# A nanobody against the helical surface of a DUF2513 protein

The surface covered by this nanobody, on a DUF2513 domain-containing protein from Bacillota, was formed by neighbouring helices, a short loop and the C-terminal tail. It mixed exposed leucines with glutamates, lysines and other polar groups.

Target sequence: MKLNINCVRDTLIALENMSSLEDGLTPKYLSIEDFENNQNTSKYSKKEIVYTLKKLKEGGLIIANFQYADNELYMATITELTYEGHQYLETISNSKIFDMAMNKLDELGSGVTLDILKALCTKLLKEKLGL

Starting nanobody: EVQLVESGGGLVQAGGSLRLSCAASGFTLSNYVVTWYRQAPGKEREWVAAILRYGDTYYADSVKGRFTISRDNSKNTVYLQMNSLKPEDTAVYYCNVYLLRSDDDDDNYWGQGTQVTVSS

The predicted pose of the binder on its target:
Amino acid sequence: MKLNINCVRDTLIALENMSSLEDGLTPKYLSIEDFENNQNTSKYSKKEIVYTLKKLKEGGLIIANFQYADNELYMATITELTYEGHQYLETISNSKIFDMAMNKLDELGSGVTLDILKALCTKLLKEKLGL
Amino acid sequence: EVQLVESGGGLVQAGGSLRLSCAASGFTLSNYVVTWYRQAPGKEREWVAAILRYGDTYYADSVKGRFTISRDNSKNTVYLQMNSLKPEDTAVYYCNVYLLRSDDDDDNYWGQGTQVTVSS
Repeated sequence: MKLNINCVRDTLIALENMSSLEDGLTPKYLSIEDFENNQNTSKYSKKEIVYTLKKLKEGGLIIANFQYADNELYMATITELTYEGHQYLETISNSKIFDMAMNKLDELGSGVTLDILKALCTKLLKEKLGL
Repeated sequence: EVQLVESGGGLVQAGGSLRLSCAASGFTLSNYVVTWYRQAPGKEREWVAAILRYGDTYYADSVKGRFTISRDNSKNTVYLQMNSLKPEDTAVYYCNVYLLRSDDDDDNYWGQGTQVTVSS
């Protein structure tokens, strides 16, 4: 599966909005179903949501655990963005800058990574600020 | 009432230091990208430094290594520490706030500016 950068951005936004502290200051534990039902992420398949969440965890952007039994996802718990996850989302969060980044990435073809997306959005942000 | 107020400008000898402040009232500065610009007489306004909501910083090449932008959200204030000042740093310094999460330029506010004069 290839990383869908629209799903990346939508998943990070959904997680930011859904994450909270419960009574006793324990993090709210989110499931894959919470993302399937979230208005930002419901348009993506379960497989695409799971793939995206796994890559975001591998990238250090979110706190999540995935447990498998017999090659099936047994349990997934997602709680929050990491500090690096907040920084990453901020860089890609402006929809106009993100859309411009998407258009440029379509010109480049395949092989988009989380780092390439951040670098391009950073460049476009600097241009907007007058650098 | 929404206000941005720059302060901390003044006259300083070359090699000296100043710390500029950009204080917000009427809104929460922590939600904004804060940018310092400067304008010398007869020149166009130029970008100096920016700080994003979660602490990423960017600098113009002319000031990199000498200036440091920082944010204190508890005081609703952004600072520009200017070290090793040069006569060419002489300008009116402005802070600007921009709401990055918004799609439009809804909350693009400017302060009144503070004069920095560096004598040789």

No binding was measured; every structure and effect described here was a prediction. Numbering runs sequentially along each chain, without an antibody scheme.

At the start, the binder's CDR2 loop lay along the target helix bearing Tyr83 and Glu90 and reached across to Thr122 and Lys126. CDR3 covered the loop around target Asn94, while framework Tyr37 and Trp47 met the target's C-terminal end. Each mutant was made from the parent sequence, the best design at that point, and compared with it.

## Aspartate 56 to glycine, tyrosine 58 to histidine, serine 102 to glycine

Binder Asp56 grazed target Gln87 and Thr91, Tyr58 rested on target Thr122 and Lys126, and Ser102 had a backbone hydrogen bond with target Asn94. The mutant was predicted to bind far worse. It could not be placed reliably, leaving the cause unresolved.

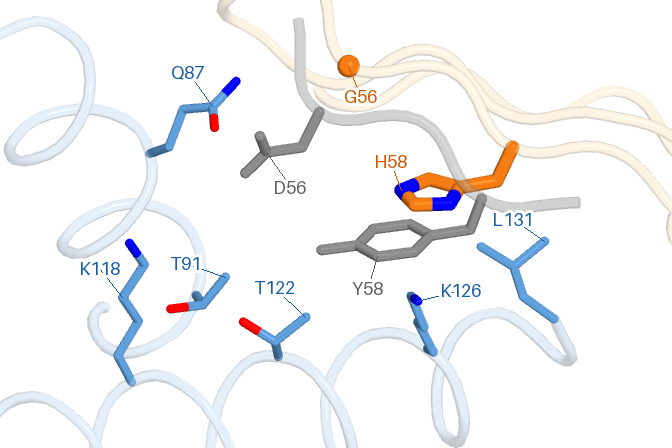
Tyrosine 58 to histidine and aspartate 56 to glycine, with old side chains gray, new ones orange, and target residues, including Gln87, Thr122 and Lys126, blue. Dashes in these pictures mark polar contacts in a single prediction; the text counts only contacts that most of the models share.

## Tyrosine 58 to glutamine, aspartate 105 to glutamate

These replacements removed the ring against target Thr122 and Lys126 and lengthened the acid paired with target Lys128. The predicted effect was strongly negative, with no dependable binding geometry. Lost aromatic packing was a plausible cause, although neither replacement was tested alone.

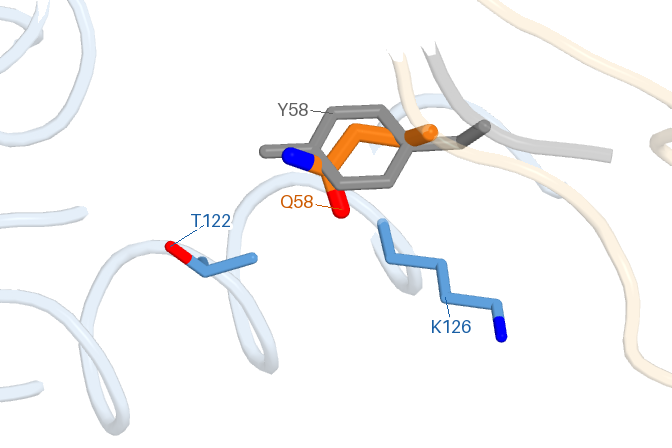
Tyrosine 58 to glutamine, beside target Thr122 and Lys126.

## Threonine 35 to aspartate, tyrosine 54 to phenylalanine, arginine 101 to aspartate

Binder Thr35 skimmed target Leu129, Tyr54 lay along the helix and hydrogen-bonded to target His86, and Arg101 engaged target Glu16 and Ser93. This mutant was expected to be a far weaker binder, and its placement was uncertain. Exchanging the salt bridge with Glu16 for like charges may have contributed.

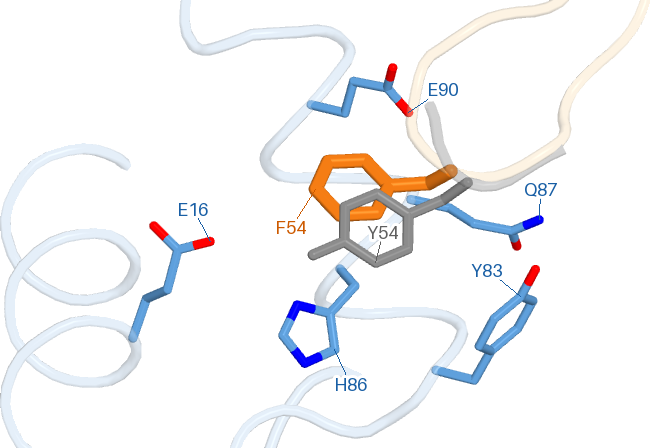
Tyrosine 54 to phenylalanine, superimposed on the parent pose near target Tyr83, His86 and Glu90.

## Arginine 53 to glutamine, arginine 101 to serine, aspartate 103 to tryptophan

Binder Arg53 leaned on target Glu90, Arg101 paired with target Glu16, and Asp103 hydrogen-bonded to target Ser95. Together the replacements were predicted to weaken binding greatly. No convincing complex emerged, so the missing Arg101 salt bridge remained only a suspect.

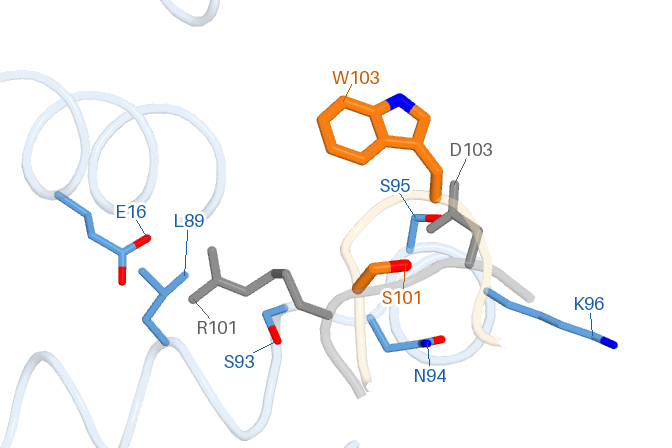
Aspartate 103 to tryptophan and arginine 101 to serine, overlaid on the parent pose near target Glu16, Ser93 and Ser95.

## Threonine 28 to alanine, aspartate 56 to proline, leucine 99 to asparagine

Binder Thr28 and Leu99 had no lasting target contacts, and Asp56 only brushed the helix. Predicted binding was essentially unchanged, and the parent sequence was kept. Pro56 settled against target Gln87 and binder Asp103 gained a backbone hydrogen bond with target Lys96, apparently without net benefit.

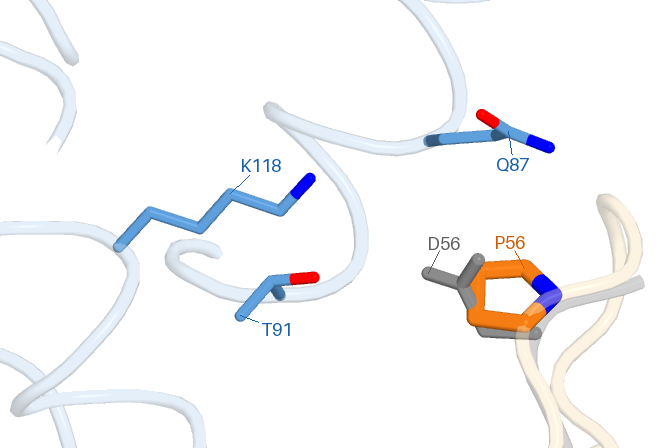
Aspartate 56 to proline, with target Gln87, Thr91 and Lys118.

## Aspartate 56 to phenylalanine

Here an aromatic ring replaced the small acid bordering target Gln87 and Thr91. The mutant was predicted to bind worse and lacked a reliable pose. Since proline had been tolerated, the ring's bulk seemed a likelier problem than the lost charge.

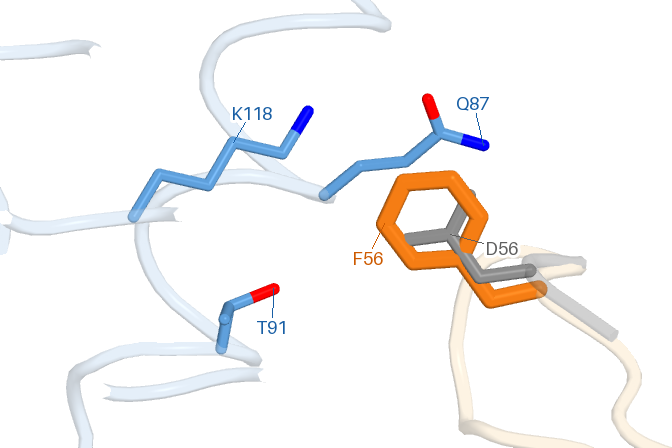
Aspartate 56 to phenylalanine, with target Gln87, Thr91 and Lys118.

## Leucine 52 to lysine, glycine 55 to phenylalanine

Binder Leu52 sat against target Glu90 and Leu125, while Gly55 scarcely reached target Tyr83. The predicted effect was large and negative, and the orientation was poorly defined. Either a partly buried charge or crowding where the glycine had been could have explained it.

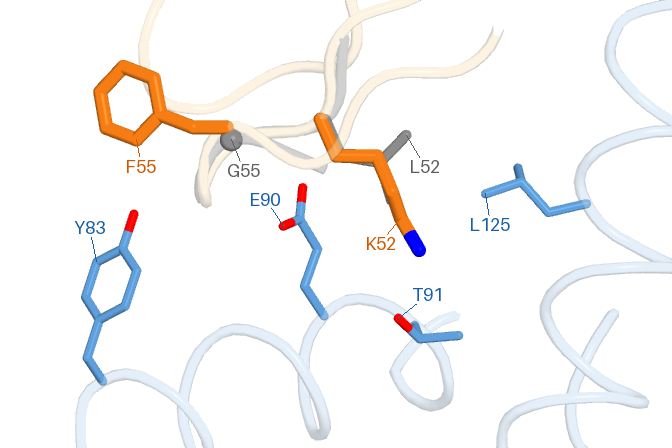
Leucine 52 to lysine and glycine 55 to phenylalanine, laid onto the parent pose near target Tyr83, Glu90 and Leu125.

## Leucine 100 to lysine, serine 102 to leucine

Binder Leu100 nestled among target Glu90, Asn94 and Leu125, and both it and Ser102 made backbone hydrogen bonds with Asn94. The mutant was expected to be a much weaker binder. Its contacts could not be assigned, but lysine probably suited the patch around Leu125 poorly, since removing water from a charge is costly.

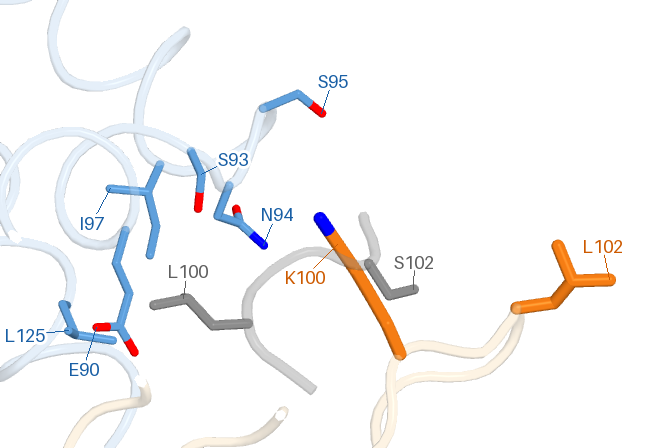
Leucine 100 to lysine and serine 102 to leucine, overlaid on the parent pose near target Glu90, Asn94 and Leu125.

## Leucine 52 to tyrosine, aspartate 103 to valine

Binder Leu52 spanned target Glu90 and Leu125, and Asp103 hydrogen-bonded to target Ser95. This pair was predicted to weaken binding sharply, and gave no trustworthy pose. Tyrosine may have been too large for the space, while valine's side chain could not hydrogen-bond.

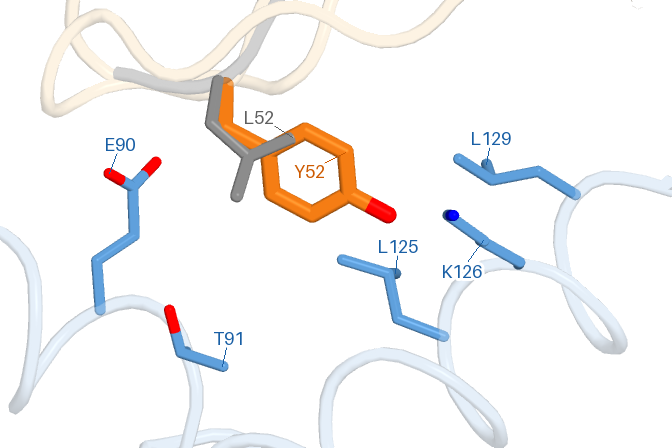
Leucine 52 to tyrosine, superimposed on the parent pose near target Glu90, Leu125 and Leu129.

## Tyrosine 54 to tryptophan

Binder Tyr54 covered target Tyr83, His86, Gln87 and Glu90, with a side-chain hydrogen bond to His86. The mutant was predicted to bind better and became the parent sequence.

Trp54 kept those packing partners and the backbone hydrogen bonds with Tyr83, Gln87 and Glu90, but lost the bond to His86. The broader indole probably covered the helix well enough to compensate. Elsewhere, binder Val33 reached target Leu129, Asp103 gained a backbone hydrogen bond with target Lys96, and Arg53 stopped leaning on target Glu90.

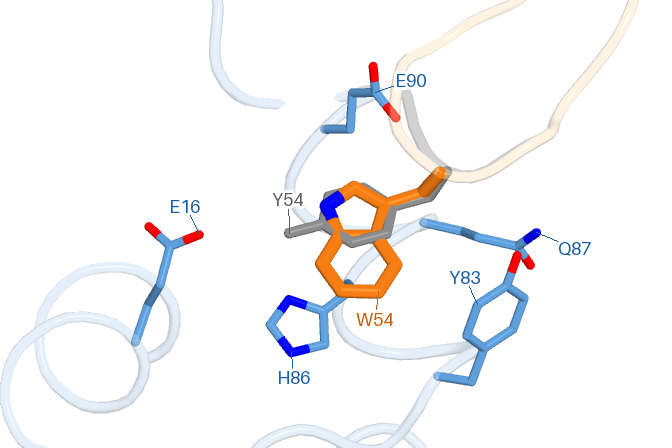
Tyrosine 54 to tryptophan, among target Tyr83, His86, Gln87 and Glu90.

## Tyrosine 58 to isoleucine, tyrosine 59 to phenylalanine, leucine 100 to glycine

Binder Tyr58 lay on target Thr122 and Lys126, Tyr59 grazed target Leu131, and Leu100 contacted target Glu90, Asn94 and Leu125. The mutant was predicted to bind far worse, with no well-defined placement. Stripping packing surface from both loops at once was a likely reason.

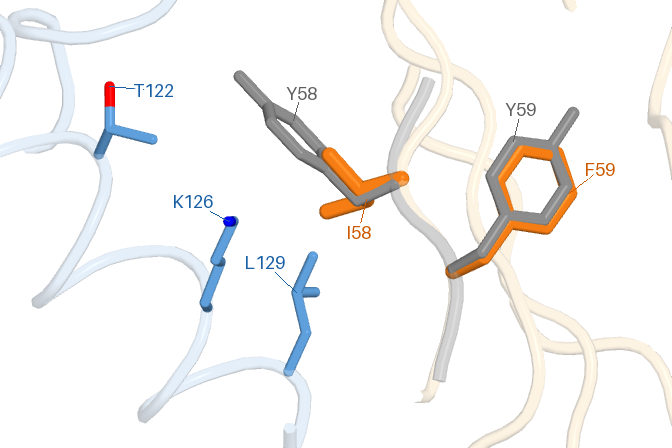
Tyrosine 58 to isoleucine and tyrosine 59 to phenylalanine, laid onto the parent pose near target Thr122, Lys126 and Leu129.

## Leucine 52 to phenylalanine, aspartate 56 to serine

Binder Leu52 touched target Glu90 and Leu125, whereas Asp56 remained marginal. The predicted effect was negative. Phe52 kept the leucine's partners and added target Leu129, while Ser56 hardly reached target Gln87. However, binder Val33 lost Leu129 and binder Leu100 lost Leu125, suggesting that the ring displaced its own neighbours.

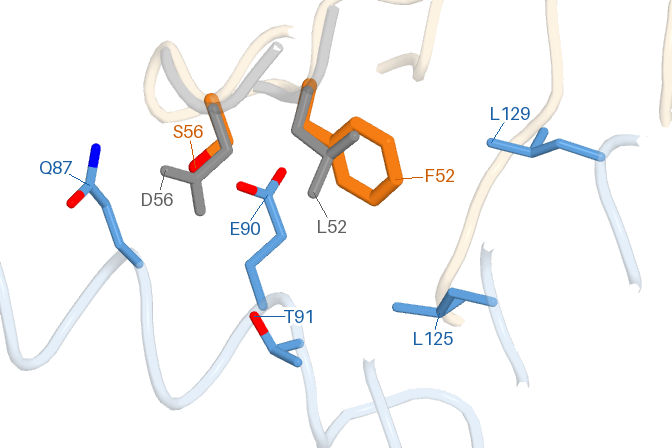
Leucine 52 to phenylalanine and aspartate 56 to serine, with target Gln87, Glu90, Leu125 and Leu129.

## Aspartate 56 to isoleucine, tyrosine 58 to tryptophan

Binder Asp56 skirted target Gln87 and Thr91, and Tyr58 covered target Thr122 and Lys126. The mutant was expected to be a stronger binder, and both replacements were carried forward.

Ile56 rested against Gln87, and Trp58 extended the old footprint to target Leu125 and Leu129. Binder Arg101 also reached target Leu89, although Trp47 lost target Gly130 and Leu52 lost target Leu125. Wider coverage of the leucines was a plausible explanation, but the two contributions could not be separated.

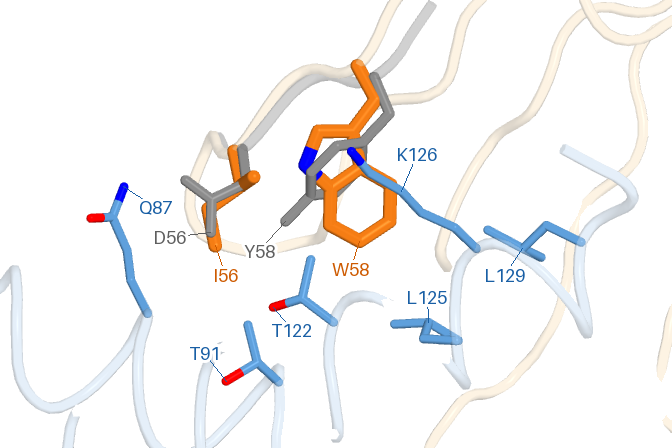
Tyrosine 58 to tryptophan and aspartate 56 to isoleucine, with target Gln87, Thr122, Leu125, Lys126 and Leu129.

## Aspartate 105 to phenylalanine

By now binder Asp105 formed salt bridges with target Lys96 and Lys128. The predicted effect was about neutral, so the aspartate stayed. Phe105 lay against target Asn94, Ile97, Leu125 and Lys128, while binder Tyr98 shifted from target Lys128 to Leu129 and binder Leu100 lost its packing against Asn94. New nonpolar contact appeared roughly to repay the lost charge pairing.

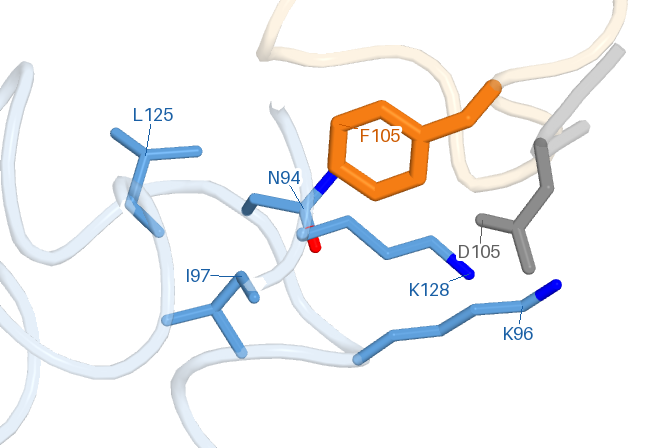
Aspartate 105 to phenylalanine, among target Asn94, Lys96, Ile97, Leu125 and Lys128.

## Arginine 53 to tyrosine, glycine 55 to asparagine, leucine 99 to asparagine

Binder Arg53 had a backbone hydrogen bond with target Glu90, Gly55 brushed target Tyr83 and Gln87, and Leu99 lacked a steady partner. These replacements were predicted to strengthen binding and were kept.

Tyr53 preserved the backbone bond, Asn55 hydrogen-bonded to target Tyr83, and Asn99 just reached target Asn94. Binder Tyr98 gained a hydrogen bond to Asn94 and contact with target Leu129, while binder Trp58 traded Leu129 for target Leu131 and binder Leu100 ceased packing against Asn94. The added hydrogen bonds may have helped, but no replacement was isolated, and Asn99 had earlier appeared in a neutral mutant.

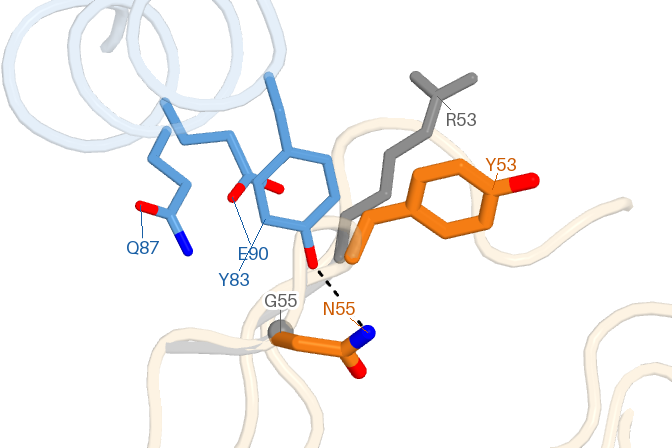
Glycine 55 to asparagine and arginine 53 to tyrosine, beside target Tyr83, Gln87 and Glu90.

## What this surface asked of a binder

That mutant was the best overall and was predicted to bind far better than the starting nanobody. It carried Tyr53, Trp54, Asn55, Ile56, Trp58 and Asn99, and its interface was modelled with confidence.

Final sequence: EVQLVESGGGLVQAGGSLRLSCAASGFTLSNYVVTWYRQAPGKEREWVAAILYWNITWYADSVKGRFTISRDNSKNTVYLQMNSLKPEDTAVYYCNVYNLRSDDDDDNYWGQGTQVTVSS

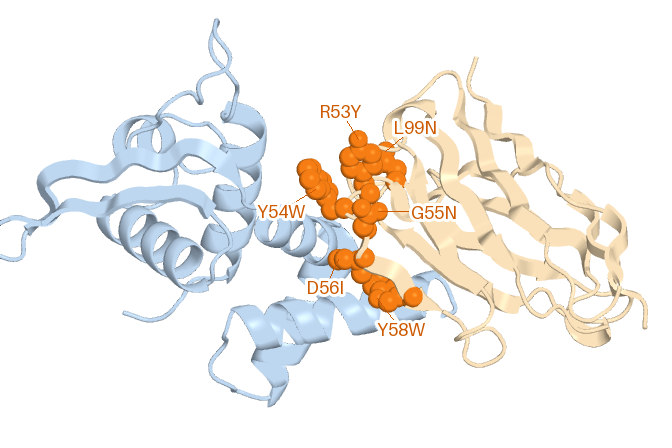
The whole final complex, with the target pale blue, the binder pale orange and side chains differing from the start as orange spheres.

The predictions favored broad aromatic side chains at binder positions 54 and 58, one over the target helix from Tyr83 to Glu90 and the other around target Leu125 and Lys126. Only Trp54 showed its benefit alone. Between them, the best design had a small hydrogen-bonding residue at 55 and an aliphatic one at 56.

The favored interface also retained binder Leu52 and Leu100 near target Glu90, Arg101 opposite target Glu16, and Val33, Tyr37, Trp47 and Tyr98 around the target's C-terminal end. Position 105 accepted either an acid or an aromatic ring.

The predictions disfavored phenylalanine at 56 and every mutant that replaced Leu52, Leu100 or Arg101 or shrank Tyr58, although those four positions were only changed alongside others. Extra bulk therefore seemed most useful where an aromatic ring already lay on the target, and risky where it could crowd the binder's own contacts.